Student: What is the target, and where does the binder sit?

Tutor: It is a four-helix bundle protein from Chitinophagaceae, possibly one domain of a larger protein. The binder, a nanobody, lies against a mostly helical surface that mixes charged and hydrophobic side chains. Structures and effects here are computer predictions, with no binding measurements behind them.

Student: The target sequence is: MVQQIRRAALSVKLNLAEGASRKSSIERSRYLEIARGSVIEIDAALETAVDLHYLNAGELNNTGILLNRCFAMLSKMIDSK

The starting nanobody, numbered sequentially rather than by an antibody scheme, is: QVQLQESGGGLVQAGGSLRLSCAASGSIGRVNVMGWYRQAPGKQRELLASISSYGSANYADSVKDRFTISRDNAKNTVYLQINSLKPEDTAVYYCNSLRLLRDGTLGDYWGQGTQVTVSS

Backbone model:
């Protein structure tokens, strides 16, 4: 559970950085799509942790806000081509 | 780990259409981007279109009016509809899959390519 979230969070950072190094907007979008997909995977993993009673939903309010902001930012970066 | 098989290429007259298919075998994971590249003789390989596992499609400006990418996740297959073909579209077309692996790195998988030849 924690390792899956850490892996997906690392993927967001690494793929945002990889996308920033790309010259073409469509090549950049490939990595941004992986980053955005990784945000979705973090959200799913946290939801599962709540469903299995490893966490309370209230413990995740700030995390949920940050995930939504990351998703929106990545979506804007993908669409601004 | 992932194998990609292209089909649907061939010889076609200018103005014609083809539908390229790329079937993926093995596990492609929940986070991936599949796409189509082409390479003409003496030119650099170029990315034409991509589609994420969540259905978001992106196109190169040079082809966005004529090409459409789609995917069928149940079949692990990606399609490229290529319309209004011109002799300049003659190239080998490659399927690509970019997949998030369990260790947080990316798997980058390529098909062997399918030839599209457009005659005038």
């Amino acid at each position: 559970m924690v390792q899956q979230i850490r892996r997906a969070a690392l993927s967001v950072k690494l793929n945002l950085a990889e996308g920033a190094s790309r010259k073409s907007s469509i090549e950049r979008s490939r990595y941004l799509e992986i980053a955005r997909g990784s945000v979705i995977e973090i959200d799913a993993a946290l939801e599962t942790a709540v469903d299995l009673h490893y966490l309370n939903a209230g413990e995740l309010n700030n995390t949920g806000i940050l995930l939504n902001r990351c998703f929106a930012m990545l979506s804007k970066m993908i669409d601004s081509k | 780990q992932v194998q990609l098989q292209e089909s649907g290429g061939g010889l076609v007259q200018a103005g014609g259409s083809l539908r390229l298919s790329c079937a993926a075998s093995g596990s492609i994971g929940r986070v991936n981007v599949m796409g189509w590249y082409r390479q003409a003789p003496g030119k650099q390989r170029e990315l034409l279109a991509s589609i994420s596992s969540y259905g978001s499609a992106n196109y190169a400006d040079s082809v966005k009016d004529r090409f459409t990418i789609s995917r069928d996740n149940a079949k692990n297959t990606v399609y490229l509809q290529i319309n209004s073909l011109k002799p300049e579209d003659t190239a080998v077309y490659y399927c690509n899959s970019l997949r998030l692996l369990r260790d947080g790195t990316l798997g980058d998988y390529w098909g062997q390519g399918t030839q599209v030849t457009v005659s005038s």

What does Y54K+L106Y do?

Tutor: Predicted binding is greatly reduced. Binder Tyr54 in CDR2 ordinarily rests on target Gly37 and Ile40 and hydrogen-bonds to Glu41, while Leu106 in CDR3 meets target Asn15 and Tyr31. The variant has no reliable placement, and either replacement could be responsible.

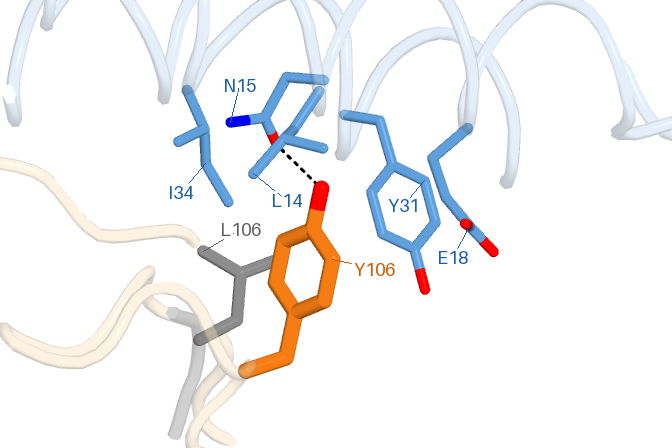
L106Y near target Asn15 and Tyr31, with the old side chain gray, the new one orange and target residues blue. Only one of the repeated predictions is pictured each time, with dashes for its possible hydrogen bonds; only those that persist from model to model count as bonds in the text.

Student: What about L98H?

Tutor: Computed binding goes down sharply. Leu98 in CDR3 nestles against target Arg30 and Tyr31, and with histidine no dependable complex emerges. A flat, polar ring probably suits that spot less than a branched hydrocarbon.

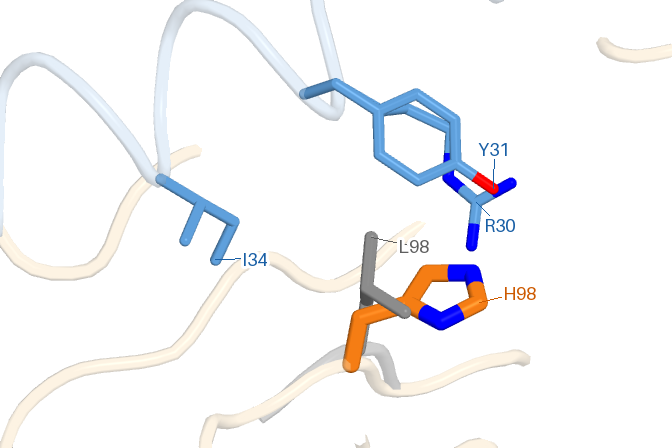
L98H overlaid on the earlier pose, beside target Arg30, Tyr31 and Ile34.

Student: And N96Q+L98D?

Tutor: Predicted affinity falls steeply, and the binding arrangement becomes uncertain. Asn96 in CDR3 normally hydrogen-bonds to target Arg30. Glutamine may overreach, or aspartate may fail to replace leucine's hydrophobic contact despite the arginine nearby.

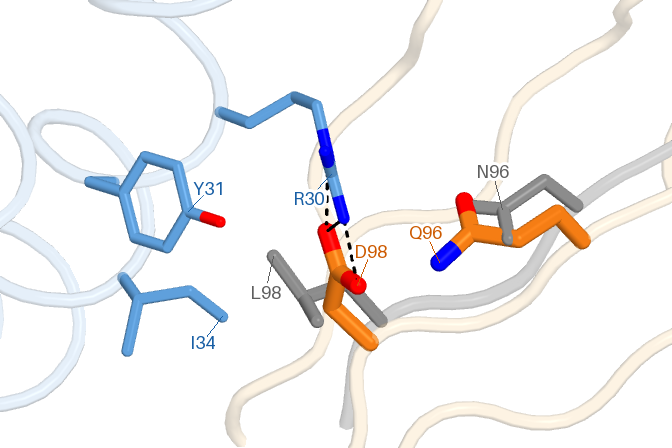
N96Q+L98D with target Arg30, Tyr31 and Ile34.

Student: How does N58I fare?

Tutor: It is predicted to diminish binding greatly. Asn58 in CDR2 touches target Ser29 and hydrogen-bonds to Glu33. Isoleucine contacts target Ile26 and Ser29 but cannot make that bond. The nanobody shifts, losing hydrogen bonds from its Ser56 to target Arg36 and its Leu101 backbone to target Arg7. The polar link seems to help position it.

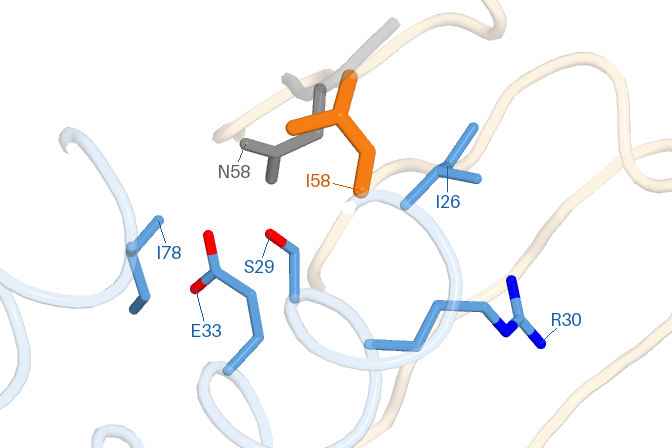
N58I among target Ile26, Ser29 and Glu33.

Student: What happens with S52G+G104D?

Tutor: Predicted binding is much reduced. In CDR2, glycine gives up most of Ser52's contact with target Glu33. In CDR3, Asp104 leans on target Arg7, which glycine only grazed, but forms no salt bridge. Arg7's backbone hydrogen bond partner switches from binder Leu101 to Arg102, and binder Asn58 leaves target Ser29. The two effects cannot be separated.

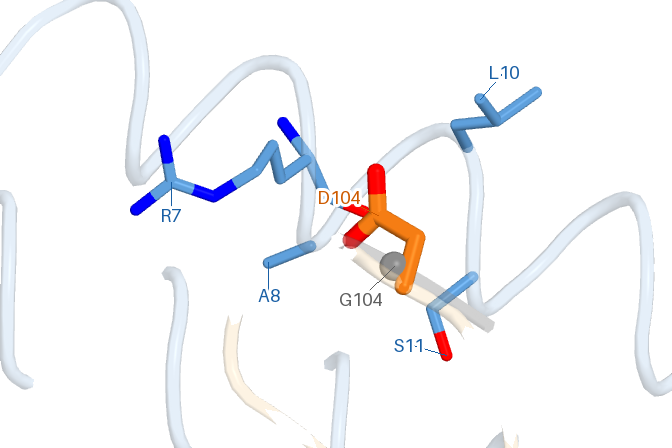
G104D beside target Arg7, Leu10 and Ser11.

Student: And R102D+G104S?

Tutor: Predicted binding is improved, so this becomes the incumbent. Both CDR3 positions previously just brushed target Arg7. Now Ser104 hydrogen-bonds to its backbone and contacts target Leu10, and binder Leu100 gains a backbone hydrogen bond to Arg7. Asp102 remains peripheral, though swapping positive charge for negative near an arginine could help. Neither replacement earns the credit alone.

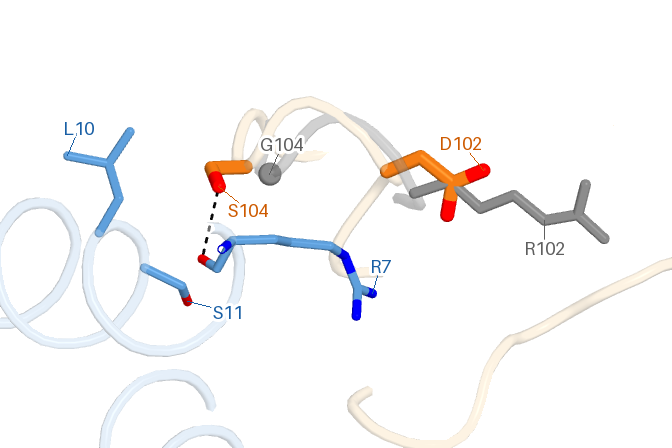
R102D+G104S with target Arg7, Leu10 and Ser11.

Student: From that incumbent, what does N32A+S50A do?

Tutor: Computed binding goes down a long way, with no trustworthy placement. Asn32 in CDR1 only skims target Ile34, and Ser50 in CDR2 skims target Ile26, Ser29 and Arg30. Such faint contacts do not explain the loss.

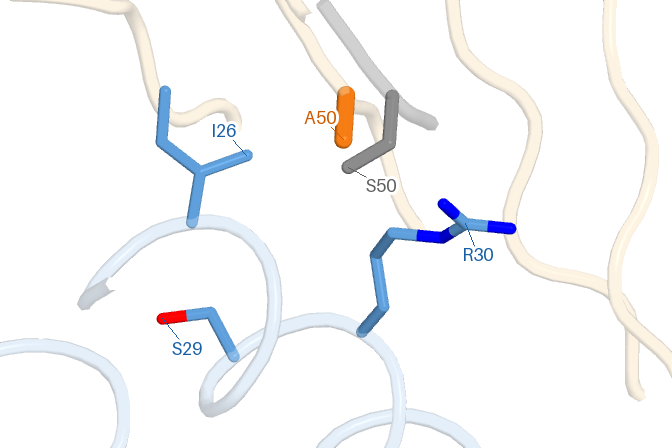
S50A facing target Ile26, Ser29 and Arg30.

Student: What about N58G+L98Y?

Tutor: Predicted affinity falls sharply, and the complex is left undefined. Glycine removes the side chain that bonds to target Glu33, while tyrosine puts a large ring where leucine fits against target Arg30 and Tyr31. Either could be costly.

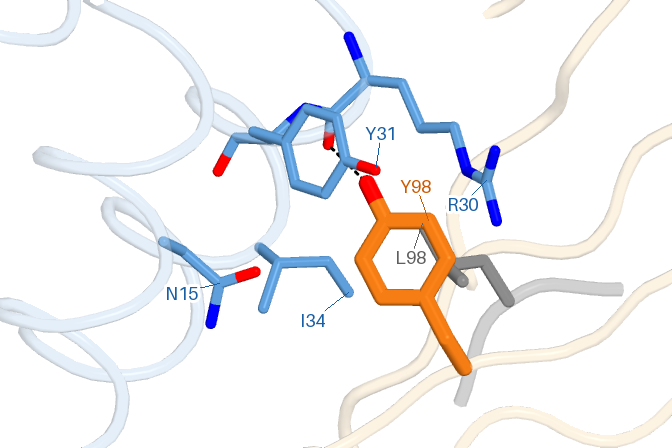
L98Y near target Arg30, Tyr31 and Ile34.

Student: And S56Y?

Tutor: Predicted binding is essentially unchanged, and the incumbent stays. Ser56 in CDR2 hydrogen-bonds to target Glu33 and Arg36, whereas tyrosine lies against both. Binder Asp102 gains a salt bridge to target Arg7 as the Leu100 and Leu101 backbones lose their bonds to it. The exchanges apparently balance.

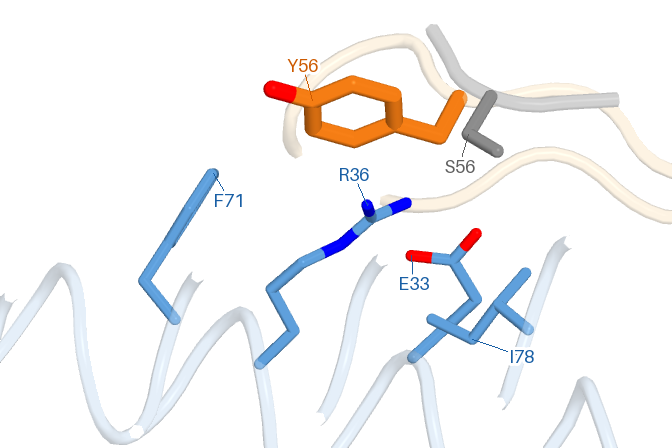
S56Y with target Glu33 and Arg36.

Student: What does L98Y do alone?

Tutor: It is predicted to diminish binding severely. No reliable arrangement survives, so tyrosine needs no help from N58G to be disruptive. As with histidine, a ring seems a poor match for leucine's place against target Arg30 and Tyr31.

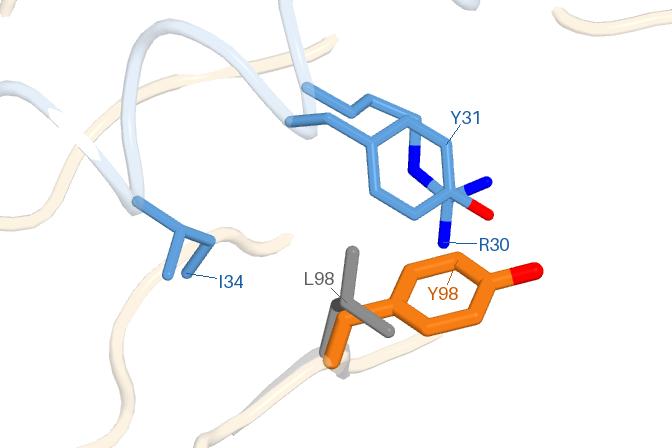
L98Y overlaid on the earlier pose, beside target Arg30, Tyr31 and Ile34.

Student: And L106Y alone?

Tutor: Computed binding goes down steeply. Tyrosine still meets target Tyr31, as leucine does, but the nanobody moves. Binder Ser104 loses target Arg7 and Leu10, and Leu100 loses its backbone bond to Arg7. The extra bulk may push CDR3 out of place.

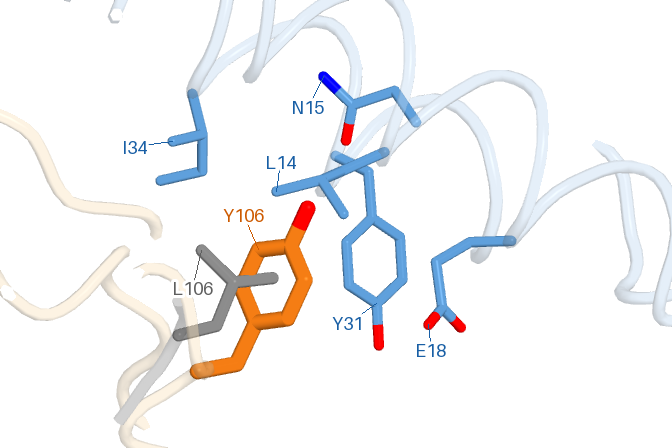
L106Y among target Leu14, Asn15 and Tyr31.

Student: How does S50N fare?

Tutor: Predicted affinity rises, making this the new incumbent. Where serine makes only glancing contact, asparagine hydrogen-bonds to target Ser29, plausibly thanks to its longer reach. Binder Leu100 also gains target Ile34, and Asp108 forms a salt bridge with target Arg30. In exchange, binder Val33 leaves that arginine, and the Leu100 and Leu101 backbones release target Arg7.

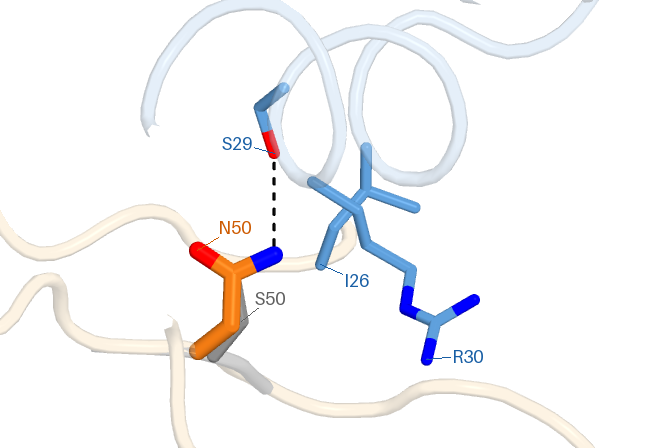
S50N facing target Ile26, Ser29 and Arg30.

Student: From there, what about N50Y?

Tutor: Predicted binding is greatly reduced. Tyrosine trades the bond to target Ser29 for one to Glu33, spreading across Ile26, Ser29, Arg30 and Glu33. Binder Val33 regains target Arg30 and framework Tyr37 bonds to target Glu27, but Asn58 loses both its partners and framework Leu47 leaves Arg30. The ring seems to gain contacts by displacing useful neighbors.

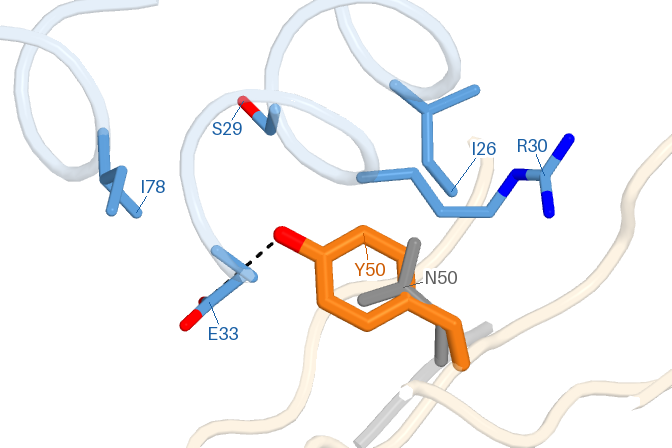
N50Y with target Ile26, Ser29, Arg30 and Glu33.

Student: And R30V+D108Q?

Tutor: Computed binding goes down drastically, with no credible placement. Binder Arg30 in CDR1 pairs with target Glu41, and binder Asp108 in CDR3 with the target's own Arg30. Neutral replacements remove both salt bridges, a likely cause, though their separate worth is unknown.

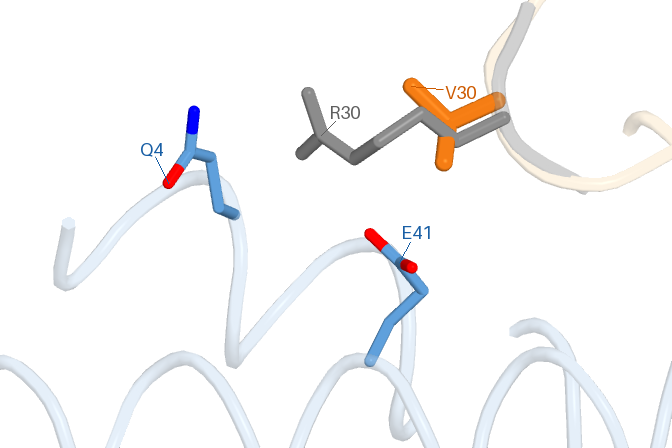
R30V overlaid on the earlier pose, near target Gln4 and Glu41.

Student: What does V33Q do?

Tutor: Predicted affinity falls heavily. Binder Val33 in CDR1 sits against target Glu33 and Ile34, and glutamine leaves the complex unresolved. It may be too long or too polar for that space.

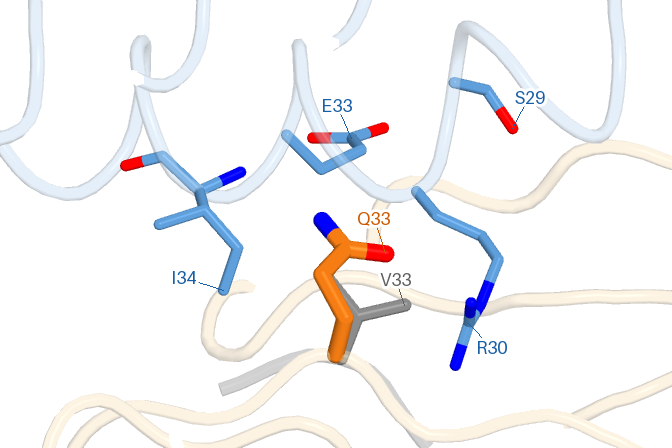
V33Q overlaid on the earlier pose, beside target Glu33 and Ile34.

Student: And V33I+L101A?

Tutor: The pair is predicted to diminish binding greatly, and the docking becomes unreliable. Leu101 in CDR3 has no consistent target contact in the incumbent, so suspicion falls on isoleucine crowding target Glu33 and Ile34. An effect of alanine on the loop remains possible.

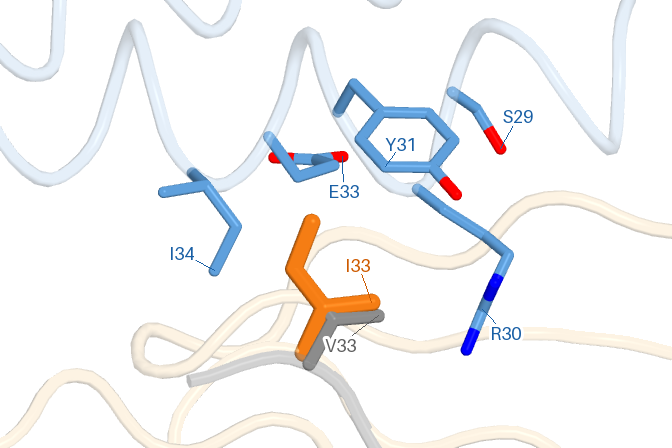
V33I overlaid on the earlier pose, near target Arg30, Glu33 and Ile34.

Student: What about L101Q?

Tutor: Predicted binding is about unchanged, so the incumbent stands. Glutamine merely grazes target Arg7, where leucine has no lasting contact. This side chain appears to contribute little.

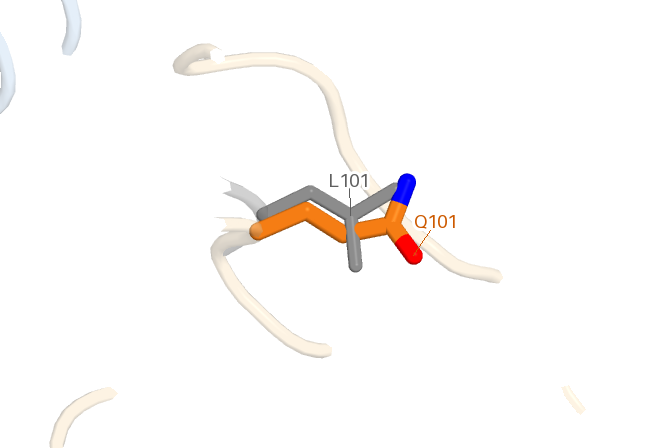
L101Q, with no target residue close enough to be drawn.

Student: And Y54W+S56L?

Tutor: Computed binding goes down sharply, without a dependable complex. Tryptophan lacks the hydroxyl Tyr54 offers target Glu41, and leucine cannot keep Ser56's bonds to target Glu33 and Arg36. Since position 56 tolerated tyrosine, tryptophan is the likelier culprit, but this pair cannot establish that.

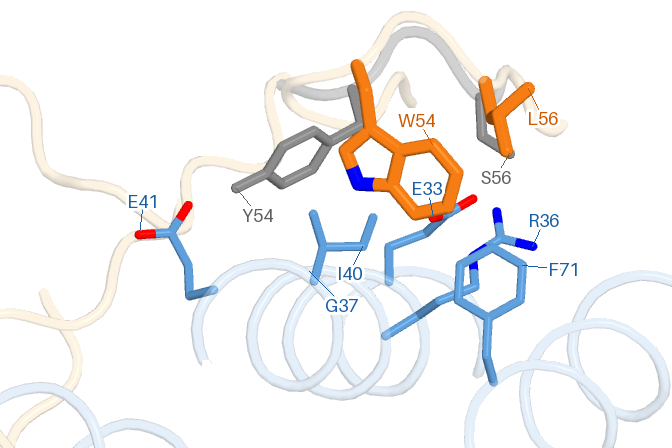
Y54W+S56L overlaid on the earlier pose, along target Glu33, Arg36, Gly37, Ile40 and Glu41.

Student: Which design comes out best?

Tutor: The one carrying S50N+R102D+G104S. Its predicted binding is improved over the start, with moderate confidence in the interface. Its sequence is: QVQLQESGGGLVQAGGSLRLSCAASGSIGRVNVMGWYRQAPGKQRELLANISSYGSANYADSVKDRFTISRDNAKNTVYLQINSLKPEDTAVYYCNSLRLLDDSTLGDYWGQGTQVTVSS

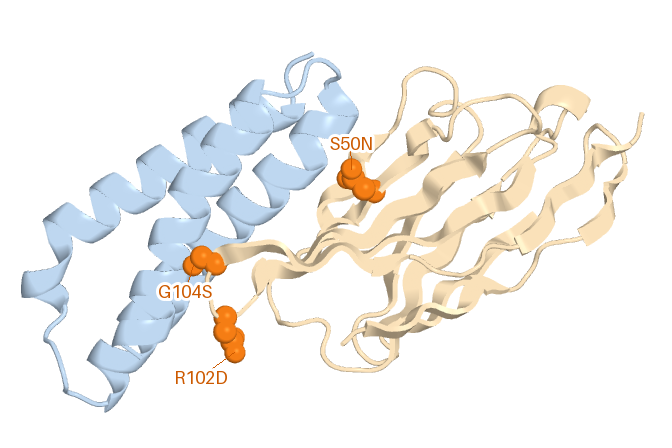
The final complex, with the target pale blue, the binder pale orange and side chains that differ from the start as orange spheres.

Student: So what does this target want from a binder?

Tutor: The predictions favor compact hydrophobic side chains surrounded by well-placed polar ones. Binder Val33, Leu98 and Leu106 cover the patch formed by target Arg30, Tyr31, Glu33 and Ile34. Asparagines at binder positions 50, 58 and 96 hydrogen-bond to target Ser29, Glu33 and Arg30, respectively. Serine at 104, introduced together with Asp102, suits the edge by target Arg7 and Leu10.

They also favor keeping binder Tyr54 and Arg30 facing target Glu41, and Asp108 facing target Arg30, although these were only replaced in pairs. Binder positions 56 and 101 allow some latitude. The replacements to avoid are rings at 50, 98 and 106, longer side chains at 33, and loss of the polar group at 58.